Biochemist: How does a nanobody cover a patch of greasy side chains while satisfying the backbone groups and charges scattered among them? That is the problem at this site on a TlpA family protein disulfide reductase from Gammaproteobacteria.

The target sequence is: MDEELTDIKAMKGQTIVINFWATWCPPCRREMTSLEKLYLETKDKDIVVLAVNIGEDIETVFSFINSIEPSPTFPILFDTDALIMEQWNVIGLPTTYVVNPRGMIAYKAIGGREFNHPDILEKVINLKKN

The starting nanobody, our first baseline, is: QVQLVESGGGLVQAGGSLRLSCAASGYTDSILEVGWFRQAPGKEREGVAAMNLLFDSTLYADSVKGRFTISRDKGKNTVYLQMDSLKPEDTATYYCAATTYGRGGFFFHHWGQGTQVTVSS

Modelled complex:
Amino acid sequence: MDEELTDIKAMKGQTIVINFWATWCPPCRREMTSLEKLYLETKDKDIVVLAVNIGEDIETVFSFINSIEPSPTFPILFDTDALIMEQWNVIGLPTTYVVNPRGMIAYKAIGGREFNHPDILEKVINLKKN
Amino acid sequence: QVQLVESGGGLVQAGGSLRLSCAASGYTDSILEVGWFRQAPGKEREGVAAMNLLFDSTLYADSVKGRFTISRDKGKNTVYLQMDSLKPEDTATYYCAATTYGRGGFFFHHWGQGTQVTVSS
């Protein structure tokens, strides 16, 4: 586990699912529905889903999100210069981290996932009890 | 609820400068990201600059890089857009918008009312 170089601690007491993605990444696009389902099932449980877009500008991401139906409802953040990707040692997309309420990485997933699978939901939900 | 109020717009000659402010109120601890967008009459709204408050990073549209600077005042819950070397094509209504956690919608789902910037030749 590493200390964070960013102020992720501003969200302390919450479990954070951080997804790194890009509009050109087909498995990123394919997993978005399951990530949205995870978000919708956990948003009232002190669990936050964040999608960090890698290396794309505001116009590209905004246009893409407005062009898909249904649009994701979880927050999307920018990493245009790939500094966050570098800090988190993300080497492929999609990559998803689950950060526990103490700010420590508890799980890492490289490649696409079905995030609303009951096993994943249980693991994420149970982290806030620690 | 998060509420955003822009200020600082006006009329300025080409080559001049303006500083826009975006003051946030309400549940401001939930703000993850603040962006500036602009829309000229008859054109689509475009992203100008954004600041990722969670990861403390900034980003800019190519058309404004080197001329505009986004910054924040942590104590006042205010984000600024310093606009230097202004050109007539920067004329637009400028909006600030925020991404928050906890409520659904598209990213940048809280918007201010806008402030007009007019750059004369």

Structural biologist: Every structure and binding effect here comes from computation, not measurement. Residues are numbered sequentially along each chain, without an antibody numbering scheme.

Biochemist: What does G104L do in the nanobody's CDR3?

Structural biologist: It gives a predicted loss, so the baseline stays. Gly104 only grazes target Thr73, and with leucine no reliable binding position emerges. The loop may need glycine's flexibility or small size.

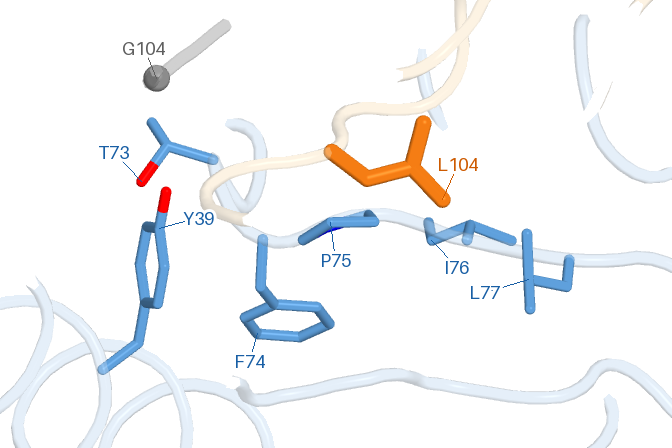
G104L overlaid on the earlier pose near target Thr73 and Pro75, with the old side chain gray, the new one orange and target residues blue. The close-ups each come from a single predicted structure, whose polar contacts are dashed; the text counts only contacts that most of the models share.

Biochemist: And F107M, further along that loop?

Structural biologist: That is a large predicted gain, and the new baseline. Phe107 lies against target Val61, Phe62, Ile65, Ile76 and Phe78. Methionine retains Val61, Phe62 and Phe78, and the nanobody repositions: its Phe55 reaches target Ile18 and Val52, while its Phe37 leaves target Phe62. A flexible hydrophobic chain may let the whole interface settle better than a rigid ring does.

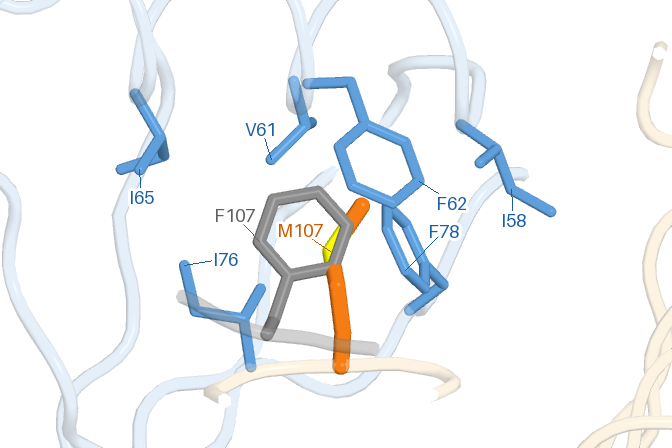
F107M among target Val61, Phe62, Ile65, Ile76 and Phe78.

Biochemist: What about Y27R+L32E in CDR1?

Structural biologist: This design is expected to be a much weaker binder, has no dependable pose and is dropped. Tyr27 has no lasting target contact, but Leu32 rests against target Met11, Pro75 and Leu77. Burying a carboxylate there is the likelier trouble, though neither swap appears alone.

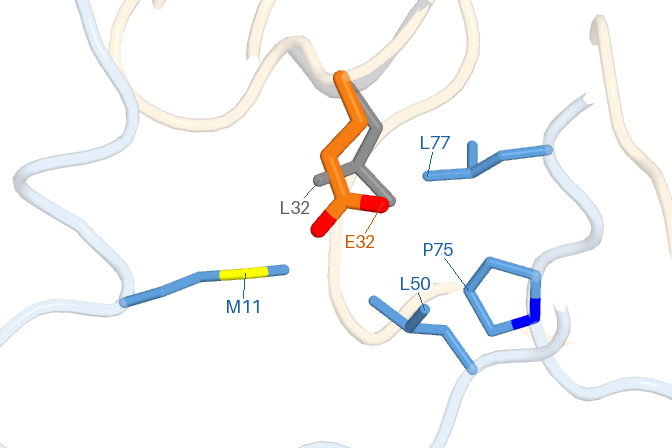
L32E overlaid on the earlier pose beside target Met11, Leu50, Pro75 and Leu77.

Biochemist: Next door, E33F?

Structural biologist: It is predicted to destabilize the complex severely, so Glu33 stays. The glutamate touches target Leu77 and hydrogen-bonds to the backbone of target Phe78. Phenylalanine's ring cannot make that bond, and its bulk may add to the problem; the variant finds no convincing placement.

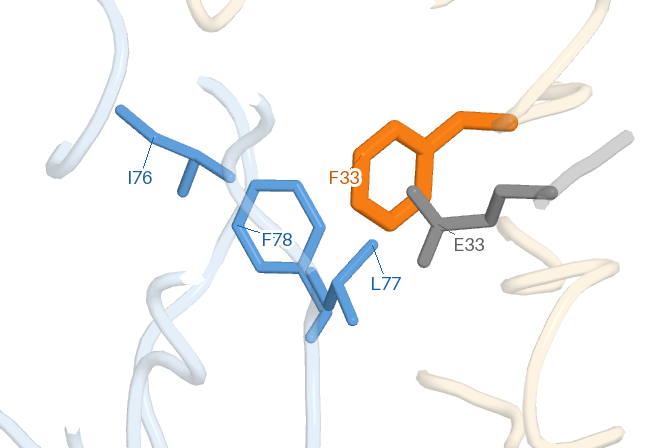
E33F next to target Ile76, Leu77 and Phe78.

Biochemist: How does L54V+L59Q fare in CDR2?

Structural biologist: The pair brings a predicted gain and becomes the baseline. Val54 keeps leucine's contacts with target Leu50 and Leu77, gives up Ile8 and forms a main-chain hydrogen bond with Lys9. Leu59 touches target Phe78 and Thr80, whereas Gln59 lies against Asp79 and Thr80 and bonds to the backbone of Thr80 and Asp81. An amide seems suited to that polar loop, but this comparison cannot divide the credit.

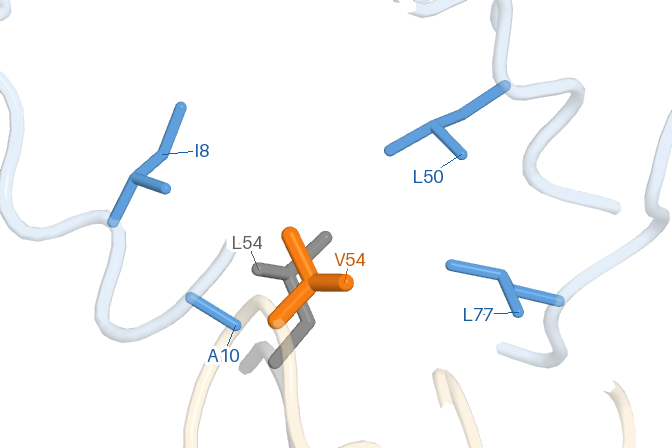
L54V with target Ile8, Ala10, Leu50 and Leu77.

Biochemist: Back in CDR3, F106P?

Structural biologist: It is predicted to stabilize the complex, and we carry it forward. Proline gives up phenylalanine's contacts with target Phe62 and Ile65, but still meets Thr73 and Ile76 and preserves the main-chain hydrogen bond with Ile76. The nanobody's Gly47 backbone also gains a bond to target Glu59. Proline may hold the loop in a shape that suits the target strand.

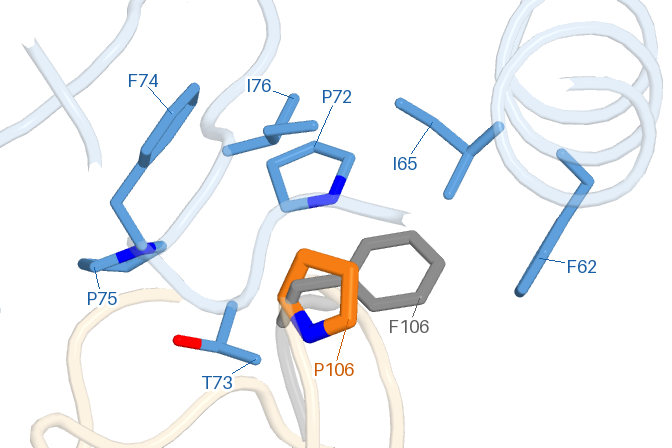
F106P near target Phe62, Ile65, Thr73 and Ile76.

Biochemist: Then P106E?

Structural biologist: A large predicted loss, so proline remains. Glutamate keeps the bond with target Ile76 but trades Thr73 for Ile65, putting a charge beside hydrocarbon. The nanobody's Val54 and Gly102 also lose their bonds to target Lys9 and Tyr39. Both the charge and a looser backbone could contribute.

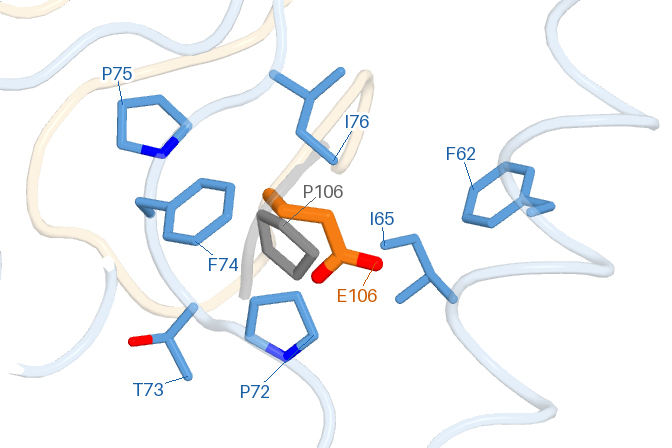
P106E near target Ile65, Thr73 and Ile76.

Biochemist: What happens with F55N in CDR2?

Structural biologist: Predicted binding is essentially unchanged, and the baseline stands. Phe55 nestles among target Ile18, Val52, Ile84 and Trp88, while asparagine merely brushes Asp79, Asp81, Leu83 and Ile84. The nanobody shifts, with its Asn52 bonding to the backbone of target Phe78 and its Ser57 to target Asp81. Those bonds may offset the lost hydrophobic contact.

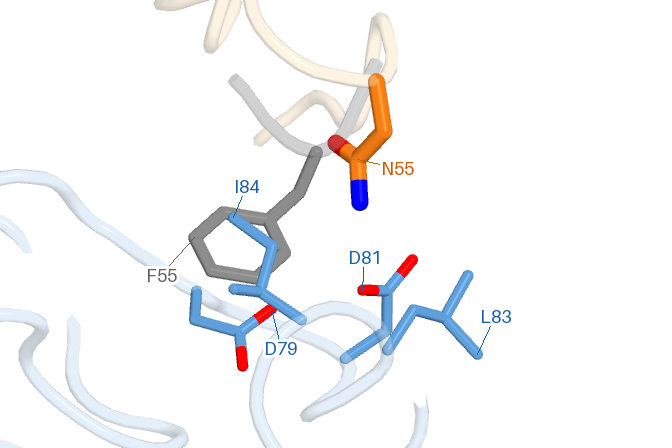
F55N, with the old binder overlaid on the new pose, beside target Asp79, Asp81, Leu83 and Ile84.

Biochemist: And N52K, in the same loop?

Structural biologist: We should expect a far weaker binder, so Asn52 stays. In the baseline it sits against target Leu77; with lysine, the complex has no trustworthy arrangement. A long, charged chain probably fits poorly in that hydrophobic space.

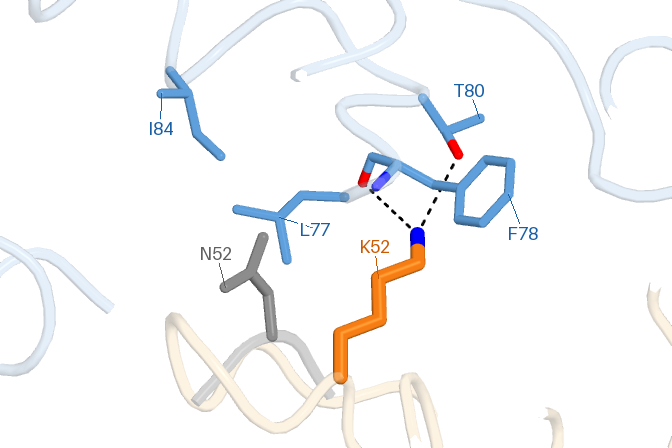
N52K beside target Leu77, Phe78, Thr80 and Ile84.

Biochemist: What about E33L in CDR1?

Structural biologist: The predicted loss is large, and the swap is set aside. Leucine touches target Phe78 but lacks glutamate's bond to its backbone and the contact with Leu77. The nanobody's Val54 and Asp56 also let go of target Lys9. Since both hydrophobic replacements lose ground, the hydrogen bond seems to matter more than added grease.

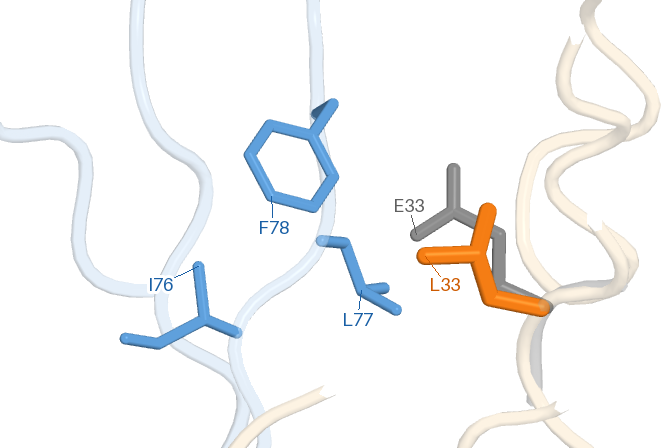
E33L next to target Ile76, Leu77 and Phe78.

Biochemist: How about Q59V in CDR2?

Structural biologist: It makes no appreciable predicted difference, and we keep Gln59. Valine touches only target Thr80, surrendering the Asp79 contact and the bonds to the Thr80 and Asp81 backbone. Elsewhere, the nanobody's Gly102 gains a bond to target Lys43. Glutamine's bonds therefore look dispensable, perhaps because water can replace them.

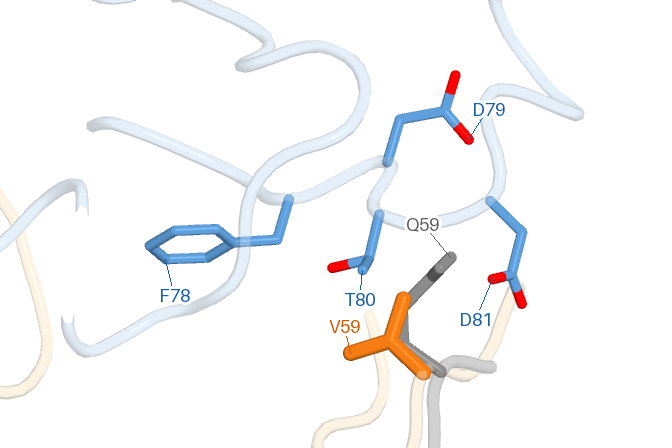
Q59V beside target Phe78, Asp79, Thr80 and Asp81.

Biochemist: What does P106W do in CDR3?

Structural biologist: It is predicted to destabilize the complex strongly and is not kept. Tryptophan leaves target Thr73, reaches Val61, Phe62 and Ile65, and retains the bond with Ile76. However, the nanobody's Gly47 loses its bond to target Glu59. The big ring may crowd the helix, whose Val61 and Phe62 already meet the nanobody's Met107.

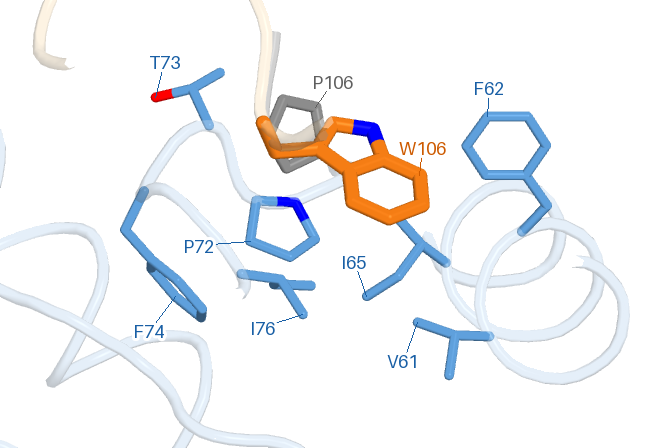
P106W among target Val61, Phe62, Ile65 and Ile76.

Biochemist: And P106L?

Structural biologist: Leucine is expected to make a weaker binder, so the baseline holds. It keeps proline's contacts and main-chain bond, and adds target Ile65 and Pro72. Contacts alone don't explain the loss, which again suggests that proline's compact, constrained shape is what counts.

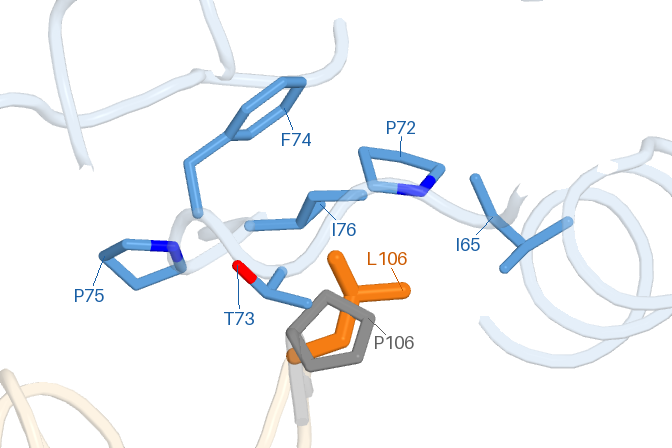
P106L near target Ile65, Pro72, Thr73 and Ile76.

Biochemist: Two residues along, F108W?

Structural biologist: That carries a steep predicted loss, leaving Phe108 in place. Phenylalanine contacts target Ile58 and Phe78. Tryptophan keeps Ile58 but exchanges Phe78 for Phe62, and the bond from the nanobody's Gly47 to target Glu59 disappears. The larger ring probably cannot occupy the same niche.

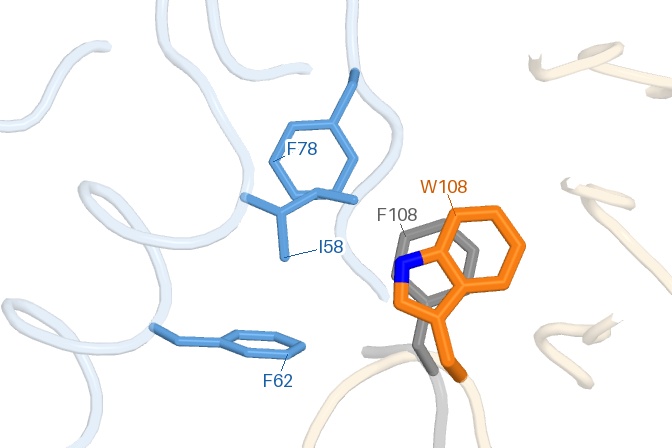
F108W with target Ile58, Phe62 and Phe78.

Biochemist: What about G102S+P106L, both in CDR3?

Structural biologist: Together they are expected to give a much weaker binder, and neither is kept. Gly102 bonds through its backbone to target Tyr39, which serine hardly reaches. Leu106 maintains the contacts with target Thr73 and Ile76, but the nanobody's bonds to target Lys9 and Glu59 vanish. P106L alone costs less, so serine probably adds harm, at least in this pairing.

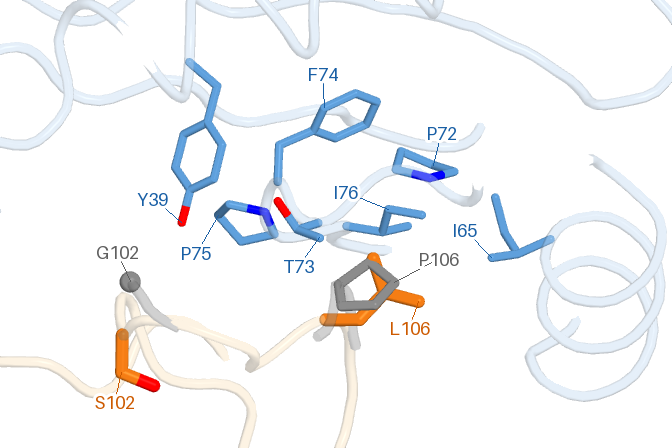
G102S+P106L with target Tyr39, Ile65, Thr73 and Ile76.

Biochemist: And L53Y in CDR2?

Structural biologist: The prediction is about level, so the baseline is unchanged. Leucine and tyrosine both just skim target Lys9 and Ala10. This side chain seems too peripheral to matter much.

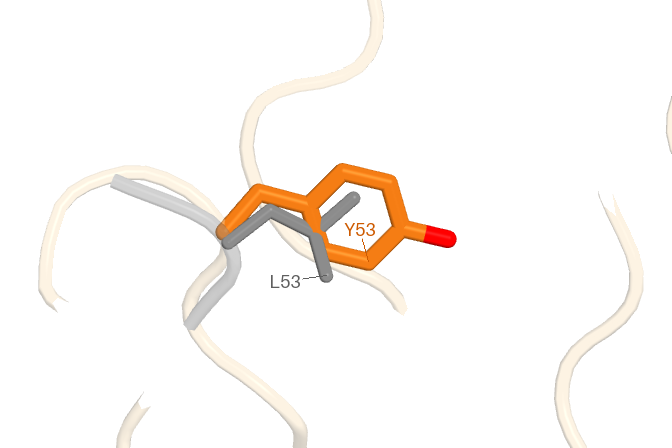
L53Y, with no target residue close enough to be drawn.

Biochemist: How does F55I+D56E fare in that loop?

Structural biologist: It is predicted to destabilize the complex markedly, and is discarded. Of Phe55's target partners, isoleucine keeps only Ile84, and Glu56 loses aspartate's contact with target Lys9. The nanobody moves, breaking its Val54 bond to that lysine, and new bonds to the backbone of target Ile58 and Phe78 evidently don't compensate. Since F55N is tolerated, losing the ring need not be the cause, and neither swap can be singled out.

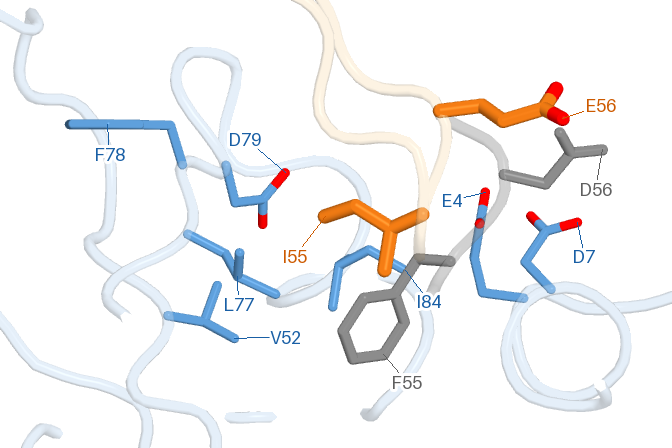
F55I+D56E with target residues including Asp7, Val52, Leu77 and Ile84.

Biochemist: Which design comes out best overall?

Structural biologist: The one carrying L54V+L59Q+F106P+F107M. It is expected to be a much stronger binder than the start, and its modelled interface is confident.

Its sequence is: QVQLVESGGGLVQAGGSLRLSCAASGYTDSILEVGWFRQAPGKEREGVAAMNLVFDSTQYADSVKGRFTISRDKGKNTVYLQMDSLKPEDTATYYCAATTYGRGGPMFHHWGQGTQVTVSS

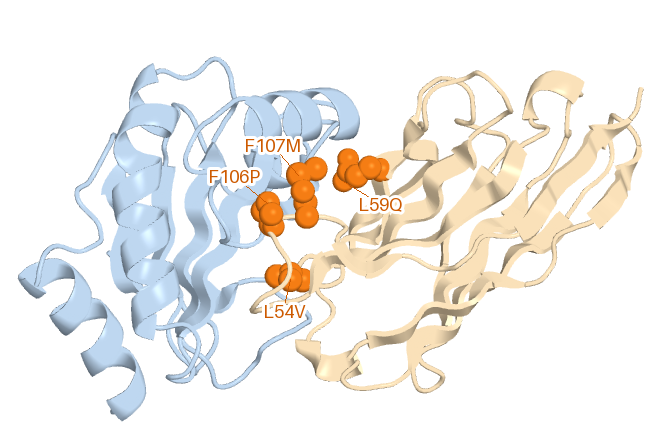
The final complex, with the target pale blue, the binder pale orange and side chains that differ from the start as orange spheres.

Biochemist: So what does this target want from a binder?

Structural biologist: The predictions favor closely fitted hydrophobic side chains around the target's Ile76 to Phe78 strand, with partners for its backbone. In the nanobody, that means proline at 106, flexible methionine at 107 and phenylalanine at 108. Glu33 supplies a hydrogen bond to the strand, while Leu32 and compact Asn52 cover target Leu77.

Around that core, the favored nanobody has Val54 and Asp56 beside target Lys9, and glycines at 102 and 104. Its Tyr101 makes broad contact, including with target Met11, Tyr39 and Leu50, though no swap tests it. Nanobody positions 53, 55 and 59 each tolerate a quite different side chain.

The predictions argue against hydrophobic replacements for Glu33, extra bulk at 104, 106 or 108, and charge at 52, 106 or probably 32. At this site, touching more of the target helps less than fitting it well.